Recognition of HxsD by an antibody Fv

An aspartate on one strand of HxsD, a His-Xaa-Ser system protein from Bradyrhizobium, met three side chains of the starting antibody: an arginine, an asparagine and a tyrosine. The site also took in two glutamates, a partly hydrophobic helix and the N-terminal loop. All structures and outcomes described here came from computation, and none from experiment.

Target sequence: MSIGVSGRPAPESDCANQLIEIDTTLHPVSAVQRTCYAVAGMAVFEISREADCLSLRVTPREGQRLDDVLDRLKTSLIDFTLREEIEARTQGLRELIWQTAFAEVRGRGL

Starting Fv: VH: EVQLVESGGGLVQPGGSLRLSCAASGFSFSRYSMSWVRQAPGKGPEWVANIYHDGGETHYVDSVKGRFTISRDNAKNSLYLQMNSLRAEDTAVYYCARLAILFGLFNYWGQGTLVTVSS VL: DIQMTQSPSSLSASVGDRVTVTCRASEFKIYSLNWYQQKPGKAPKVLIYAILLLASGVPSRFSGSGSGTDFTLTISSLQPEDFATYYCQQSSSSPSTFGQGTKLEIK

Predicted complex (target, then binder):
């Protein structure tokens, strides 16, 4: 695609699949899992983990093109990676807001 | 820690050959696609070649097709670039890089090895 | 091939300034765009990938945005260690291509 294609050629048959390495230093395992679940209607995903690398076997379901599955996978993975980054960044702020609101209520009641 | 160490650069005349090596450590080398990326003095980087994690597929920028060969030895955690029929325009620092193929990202780079092609 | 044109070619700024570097693609529909930082004598280091995602360990003062043909890297409050050359890279169309760079100098 963008700088060359790694892995097996995109096949025309329903039995076709592709093995993709995913760098978990870029994408948390949970974001990859969420992505596979969100895209499960288009493909069967098999995940194997080895060190900081995930190997993801993508088998398109009947009537699905591998290229279309991969495009959806990329979009979903960006979304879930960003969501988890935002969730991590805002967790401390959410706790501080609750702590501040709770302390203010205590002060008024006391 | 991820380490990539290039070697084999040097001065060569036009039409000559060089073989670059990259020693990898700190990660499961056989699980990652790898790239060579070069940077001419004062210029931006230029992608040169990719190789899939098992060596099953290779891709080259058009300017080096037929002259350069990327290969890997997963038992030795090593990546190679055989460069033949070298031209002045091949003069650059050559970097070994780990490729995150899903987004075409060069996530880790070695220190580079200088190749100078000059008569 | 898609050409990536960065602007400005160089700029000087003071610590604490908000700095913006732009990158324009010669064709539209770029959705795989990455940003790298390179200090003199060193290899490039990834900052931003997929237009907007921060690489691990990159300070939150860095951000990426854009769509179509126009993309930006922003440093919200410039620090002394941000002196470097910045490159964009598209990976949506083979061959992947880089911009020519923007050199950022700290006053």
């Amino acid at each position: 695609m963008s700088i060359g294609v790694s892995g097996r050629p995109a096949p025309e048959s329903d039995c076709a699949n592709q093995l993709i390495e995913i760098d978990t230093t870029l994408h948390p395992v949970s974001a990859v899992q969420r992505t596979c679940y969100a895209v499960a209607g288009m493909a069967v995903f098999e995940i194997s983990r080895e060190a900081d690398c995930l190997s993801l076997r993508v088998t398109p379901r009947e009537g699905q093109r591998l290229d279309d599955v991969l495009d959806r996978l990329k979009t979903s993975l960006i979304d879930f990676t960003l969501r988890e980054e935002i969730e991590a960044r805002t967790q401390g702020l959410r706790e501080l807001i609750w702590q501040t609101a709770f302390a203010e209520v205590r002060g008024r009641g006391l | 820690e991820v380490q990539l160490v290039e070697s084999g650069g040097g001065l060569v005349q036009p039409g000559g050959s060089l073989r670059l090596s990259c020693a990898a450590s700190g990660f499961s080398f056989s699980r990652y696609s790898m790239s060579w990326v070069r940077q001419a003095p004062g210029k931006g980087p230029e992608w040169v070649a990719n190789i899939y994690h098992d060596g099953g597929e290779t891709h080259y920028v058009d300017s080096v097709k037929g002259r350069f060969t990327i290969s890997r030895d997963n038992a030795k955690n090593s990546l190679y670039l055989q460069m033949n029929s070298l031209r002045a325009e091949d003069t650059a620092v050559y970097y070994c890089a780990r490729l995150a193929i899903l987004f075409g990202l060069f996530n880790y780079w070695g220190q580079g090895t200088l190749v100078t092609v000059s008569s | 091939d898609i050409q990536m044109t960065q602007s400005p070619s160089s700029l000087s700024a003071s610590v604490g300034d908000r700095v913006t570097v732009t990158c324009r693609a010669s064709e539209f529909k770029i959705y795989s765009l990455n940003w790298y930082q390179q200090k003199p004598g060193k290899a490039p280091k990834v900052l931003i990938y997929a237009i907007l995602l921060l690489a691990s360990g990159v300070p939150s003062r860095f951000s990426g945005s854009g769509s179509g043909t126009d993309f930006t890297l922003t440093i919200s409050s410039l620090q002394p260690e941000d002196f470097a050359t910045y490159y964009c890279q598209q990976s949506s169309s083979s061959p992947s291509t880089f911009g020519q760079g923007t050199k950022l100098e700290i006053k």

Antibody residues are marked HC (heavy chain) or LC (light chain), and unmarked residues belong to the target. Numbering runs sequentially along each chain and follows no antibody scheme.

The first variant combined HC A100S, HC I101V and LC Y49G. HC Ala100 had grazed Leu26, HC Ile101 had rested on Ser6, Ile20 and Glu21, and LC Tyr49 had covered Leu26 and His27 while hydrogen bonding to the Leu26 backbone. The variant scored below the starting Fv, which remained the working design. No reliable pose emerged, but loss of the tyrosine ring was a plausible cost.

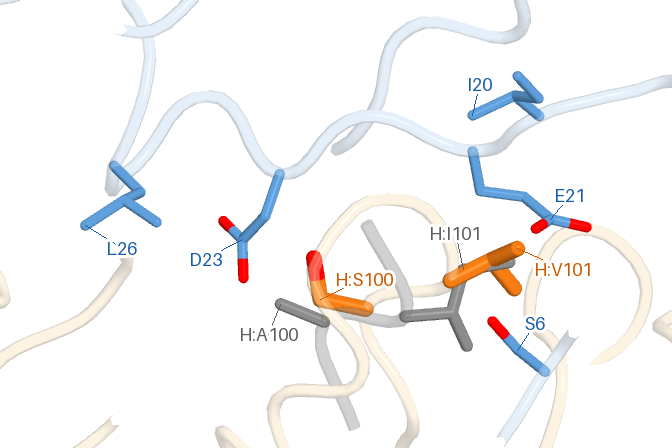
HC I101V and HC A100S near Ile20, Glu21 and Leu26, with old side chains gray, new ones orange and target residues blue. These views use one predicted model apiece and draw its polar contacts as dashes; the text goes by what most predictions agree on, which may be fewer bonds.

HC G104R, LC S91A and LC S96T altered residues around Ile3, which LC Ser96 had leaned on and the other two had brushed. This set was predicted to bind worse, and its placement was uncertain. Arginine may have been too bulky for a loop position held by glycine.

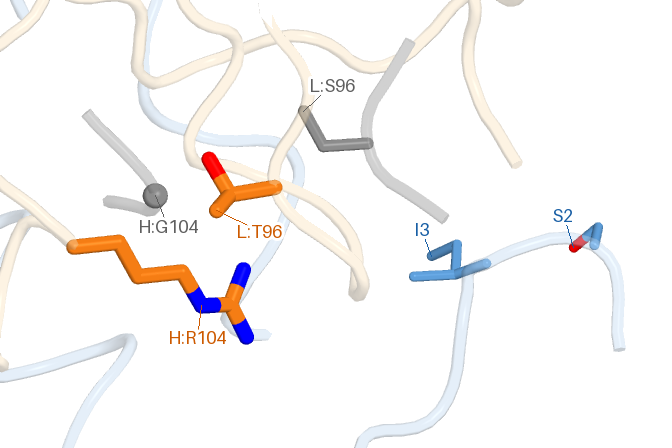
HC G104R and LC S96T beside Ser2 and Ile3.

Next came HC Y32L, HC I101K and LC S96F. HC Tyr32 had lain against Asp23 and Cys53 and hydrogen bonded to the Asp52 backbone, while HC Ile101 had met Ile20 and its neighbors, and LC Ser96 had met Ile3. The mutations were predicted to destabilize the complex. Without a dependable pose, the cost of burying a lysine beside Ile20 remained a conjecture.

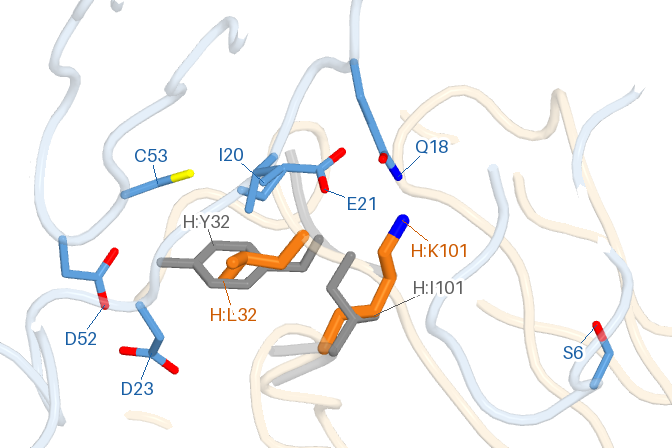
HC Y32L and HC I101K with Ile20, Asp23 and Cys53.

HC Y32G removed the same tyrosine, while HC L99D and LC S91E replaced residues that had skimmed Ile3. The variant scored about level with the working design and was not kept. It adopted a different pose, in which LC Glu91 formed a salt bridge with Lys74, so it said little about how the original arrangement would tolerate these mutations.

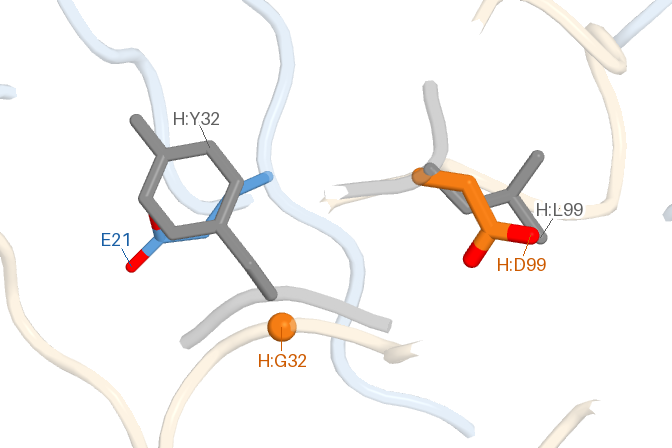
HC Y32G and HC L99D near Glu21, with the earlier binder superimposed on the variant's pose.

HC Y32Q, again at the contact with Asp23 and Cys53, was joined by LC Y31F and LC L53A. LC Tyr31 had just reached Asp71 and Lys74, and LC Leu53 had sat against Ile78, Thr81 and Leu82. Predicted binding was worse, with no clear pose. Shortening the leucine may have uncovered hydrophobic surface on the helix.

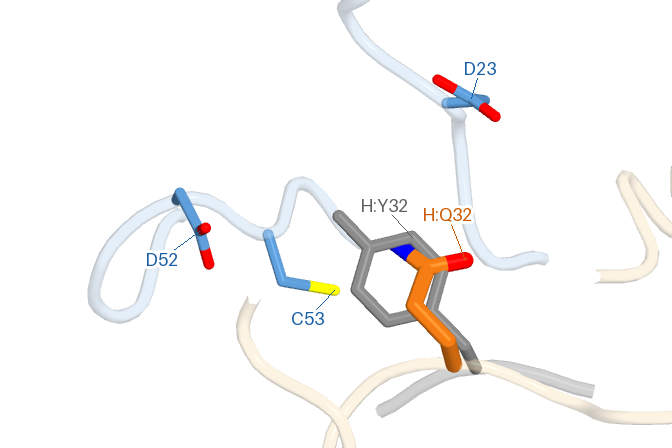
HC Y32Q with Asp23, Asp52 and Cys53.

Within the third HC binding loop, HC L102Q, HC F103G and HC F106Y were made together. HC Leu102 had touched Lys74, HC Phe103 had spanned His27, Lys74 and Ile78, and HC Phe106 had met Ile3. The result scored below the working design and could not be placed with confidence. Removing two large nonpolar side chains from the helix face was a likely cause.

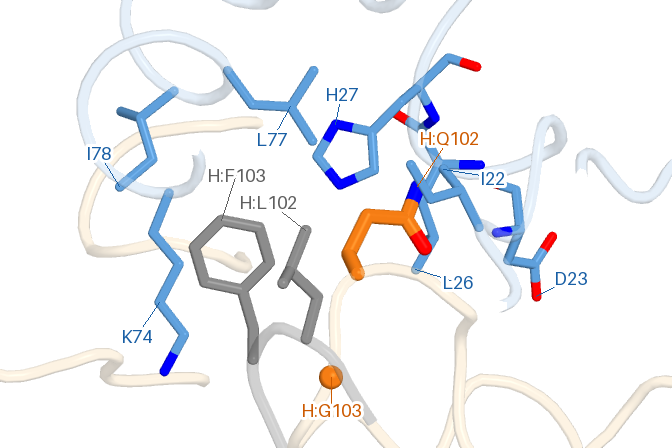
HC L102Q and HC F103G, superimposed on the earlier pose, with His27, Lys74 and Ile78.

Another variant carried HC Y32W at the Asp23 and Cys53 contact, along with HC N50L and LC S96T. HC Asn50 had brushed Ile3 and Gly4, and LC Ser96 had rested on Ile3. Predicted binding was essentially unchanged, and the working design stood. The indole reached Glu21 as well as Asp23 and Cys53, and LC Thr96 met Val5. Losses elsewhere, including the hydrogen bond from HC Tyr52 to the Leu19 backbone, may have offset these gains.

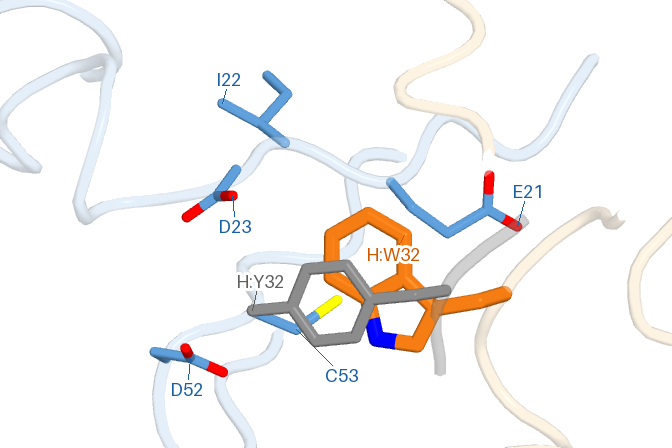
HC Y32W with Glu21, Asp23 and Cys53.

HC R98L replaced the arginine that had formed a salt bridge with Asp23, and LC S91D replaced a serine at the edge of Ser2 and Ile3. The pair was predicted to destabilize the complex. No pose was trustworthy, although depriving the target carboxylate of its countercharge offered a reasonable explanation.

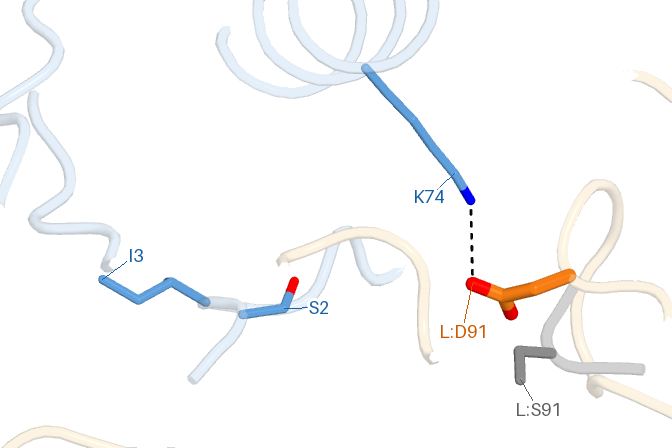
LC S91D with Ser2, Ile3 and Lys74.

HC Y32W then returned with LC I30K and LC Y31H. HC Tyr32 had covered Asp23 and Cys53, LC Ile30 had made no lasting contact, and LC Tyr31 had grazed Asp71 and Lys74. This variant scored far above the working design and replaced it. LC Lys30 formed a salt bridge with Asp71, while LC His31 settled against Asp71, Lys74 and Ile78 and hydrogen bonded to Thr75. HC Trp32 lay across Glu21, Ile22, Asp23 and Cys53. Because the tryptophan had already appeared in a neutral variant, the new helix contacts seemed the likelier source of the gain, though no mutation was tested alone.

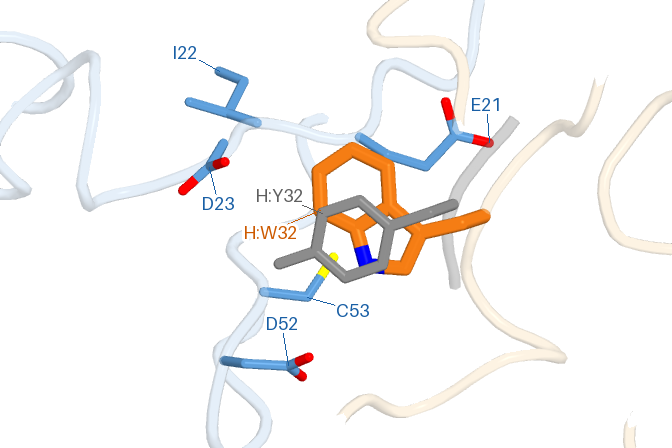
HC Y32W with Glu21, Ile22, Asp23 and Cys53.

HC E57Y, HC H59M and HC Y108R followed. HC Glu57 by then had no stable partner, HC His59 had skimmed Val5, and HC Tyr108 had lightly touched Asp23 and Thr25. The variant was predicted to bind worse. HC Tyr57 and HC Met59 met Arg8, and HC Arg108 paired with Asp23, but LC His31 lost Asp71 and Lys74, and HC Leu102 lost Leu73. The added salt bridge apparently did not compensate for a looser fit on the helix.

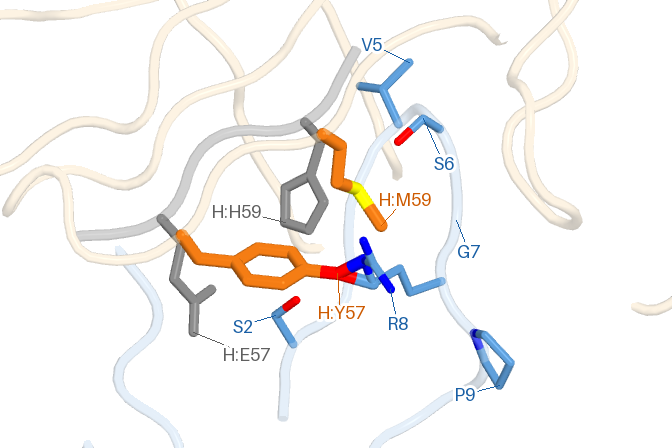
HC H59M and HC E57Y beside Val5, Gly7 and Arg8.

LC H31Y restored tyrosine where histidine had engaged the helix. It came with LC L54P, at a leucine that had brushed Glu85 and Arg89, and LC S92F, at a serine with no regular contact. Together they scored below the working design. LC Pro54 touched Glu85, LC Phe92 found no partner, and LC Tyr31 retained only Ile78. Histidine probably suited this partly polar surface better, although proline could also have strained its own loop.

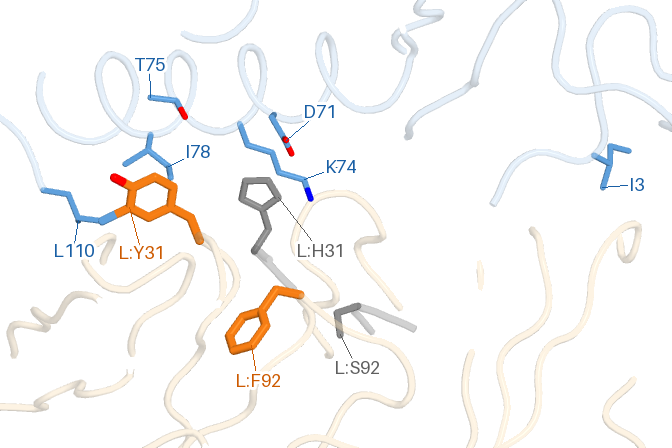
LC H31Y and LC S92F with Asp71, Lys74, Thr75 and Ile78.

HC L102Y and LC A50P changed a leucine lodged among Ile20, Leu73 and Lys74 and an alanine set against Ile78. They were predicted to destabilize the complex severely, and no credible pose remained. Tyrosine may have overfilled the leucine's niche, or proline may have distorted the LC backbone.

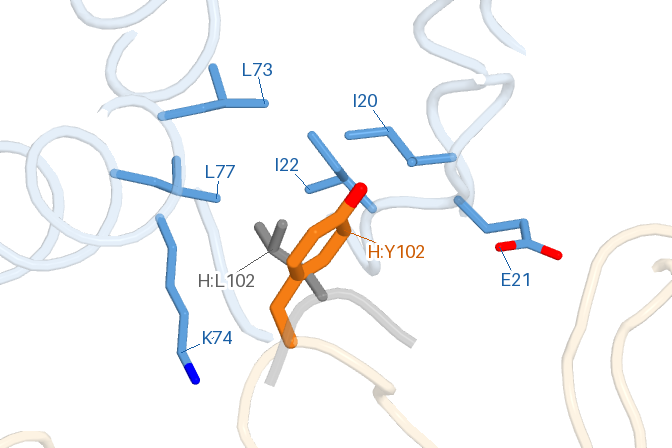
HC L102Y among Ile20, Leu73, Lys74 and Leu77.

HC N107H altered the asparagine hydrogen bonded to Asp23, and LC L52K a leucine that had rested on Leu82. Predicted to bind better, this variant became the working design. HC His107 kept the hydrogen bond and laid its ring against Asp23 and Leu26, while LC Tyr49 gained a hydrogen bond to His27. LC Lys52 still touched Leu82, presumably through its aliphatic stem. Adding surface contact while preserving a polar bond was a plausible advantage.

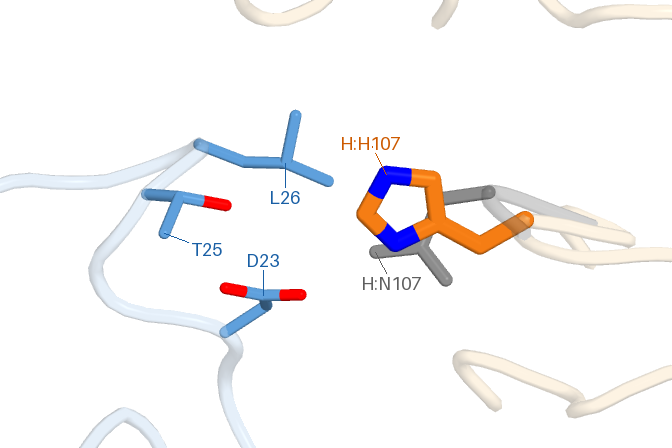
HC N107H with Asp23, Thr25 and Leu26.

The next set was HC R31Y, HC I101Y and LC A55L. HC Arg31 had formed a salt bridge with Glu50, HC Ile101 had touched Ile20, and LC Ala55 had grazed Leu26. It scored below the working design despite its new contacts. HC Tyr31 lay on Glu50 and Cys53, HC Tyr101 hydrogen bonded to Arg8 and Gln18, and LC Leu55 met Leu26. Losing the Glu50 salt bridge and the bond between LC Tyr49 and His27 may have outweighed these additions.

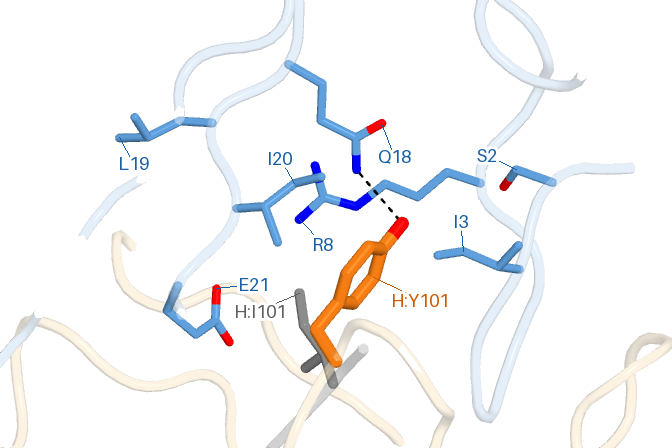
HC I101Y with Ile3, Arg8, Gln18 and Ile20.

HC H53S replaced a histidine that had leaned on Leu19, while HC E57Q and HC A100L changed residues then lacking a steady contact. The variant scored above the working design and was carried forward. HC Ser53 hydrogen bonded to Glu21 and HC Gln57 to Gln18, HC Leu100 pressed against Asp23, and HC Arg31 gained a bond to Ser48. Some contacts lapsed, including the bond from HC Tyr52 to the Leu19 backbone. Better polar pairing along the strand, with one less negative charge facing an acidic site, probably tipped the balance.

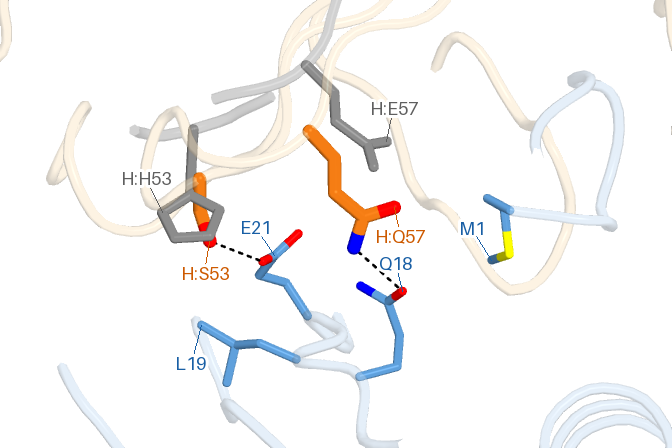
HC E57Q and HC H53S with Gln18, Leu19 and Glu21.

That variant was the best overall and was predicted to bind far better than the starting Fv.

Final Fv: VH: EVQLVESGGGLVQPGGSLRLSCAASGFSFSRWSMSWVRQAPGKGPEWVANIYSDGGQTHYVDSVKGRFTISRDNAKNSLYLQMNSLRAEDTAVYYCARLLILFGLFHYWGQGTLVTVSS VL: DIQMTQSPSSLSASVGDRVTVTCRASEFKKHSLNWYQQKPGKAPKVLIYAIKLLASGVPSRFSGSGSGTDFTLTISSLQPEDFATYYCQQSSSSPSTFGQGTKLEIK

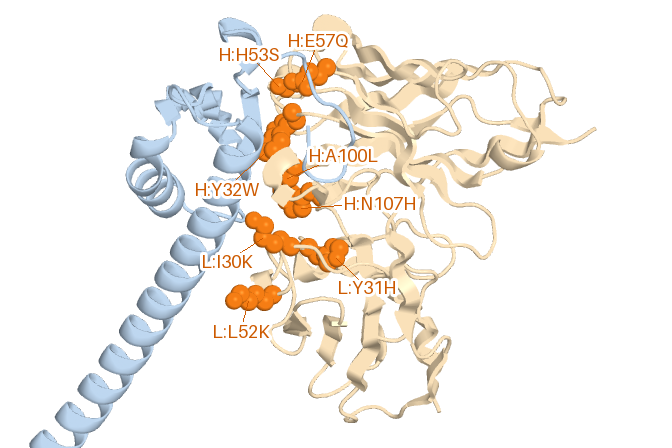
The final complex, with the target pale blue, the binder pale orange and side chains that differ from the start as orange spheres.

On the acidic strands, the predictions favored countercharges and hydrogen bond donors: HC Arg98 and HC His107 at Asp23, HC Arg31 at Glu50, and HC Ser33 and HC Ser53 at Glu21. HC Trp32 and HC Leu100 supplied nonpolar cover, and neutral HC Gln57 paired with Gln18. On the helix, they favored hydrophobic side chains at HC Leu102, HC Phe103 and LC Leu53, a small one at LC Ala50, and LC Lys30 opposite Asp71. LC His31 belonged to the preferred designs, although its contacts did not persist in the final model. The ring of LC Tyr49 covered Leu26 and His27, while LC Ser91 and LC Ser94 bonded to the backbone of the N-terminal loop.

The predictions disfavored variants that removed either arginine, shrank the nonpolar side chains facing the helix or Leu26, put tyrosine at HC position 102, or introduced proline into the second LC loop. Since mutations always came in groups, these preferences applied most firmly to combinations.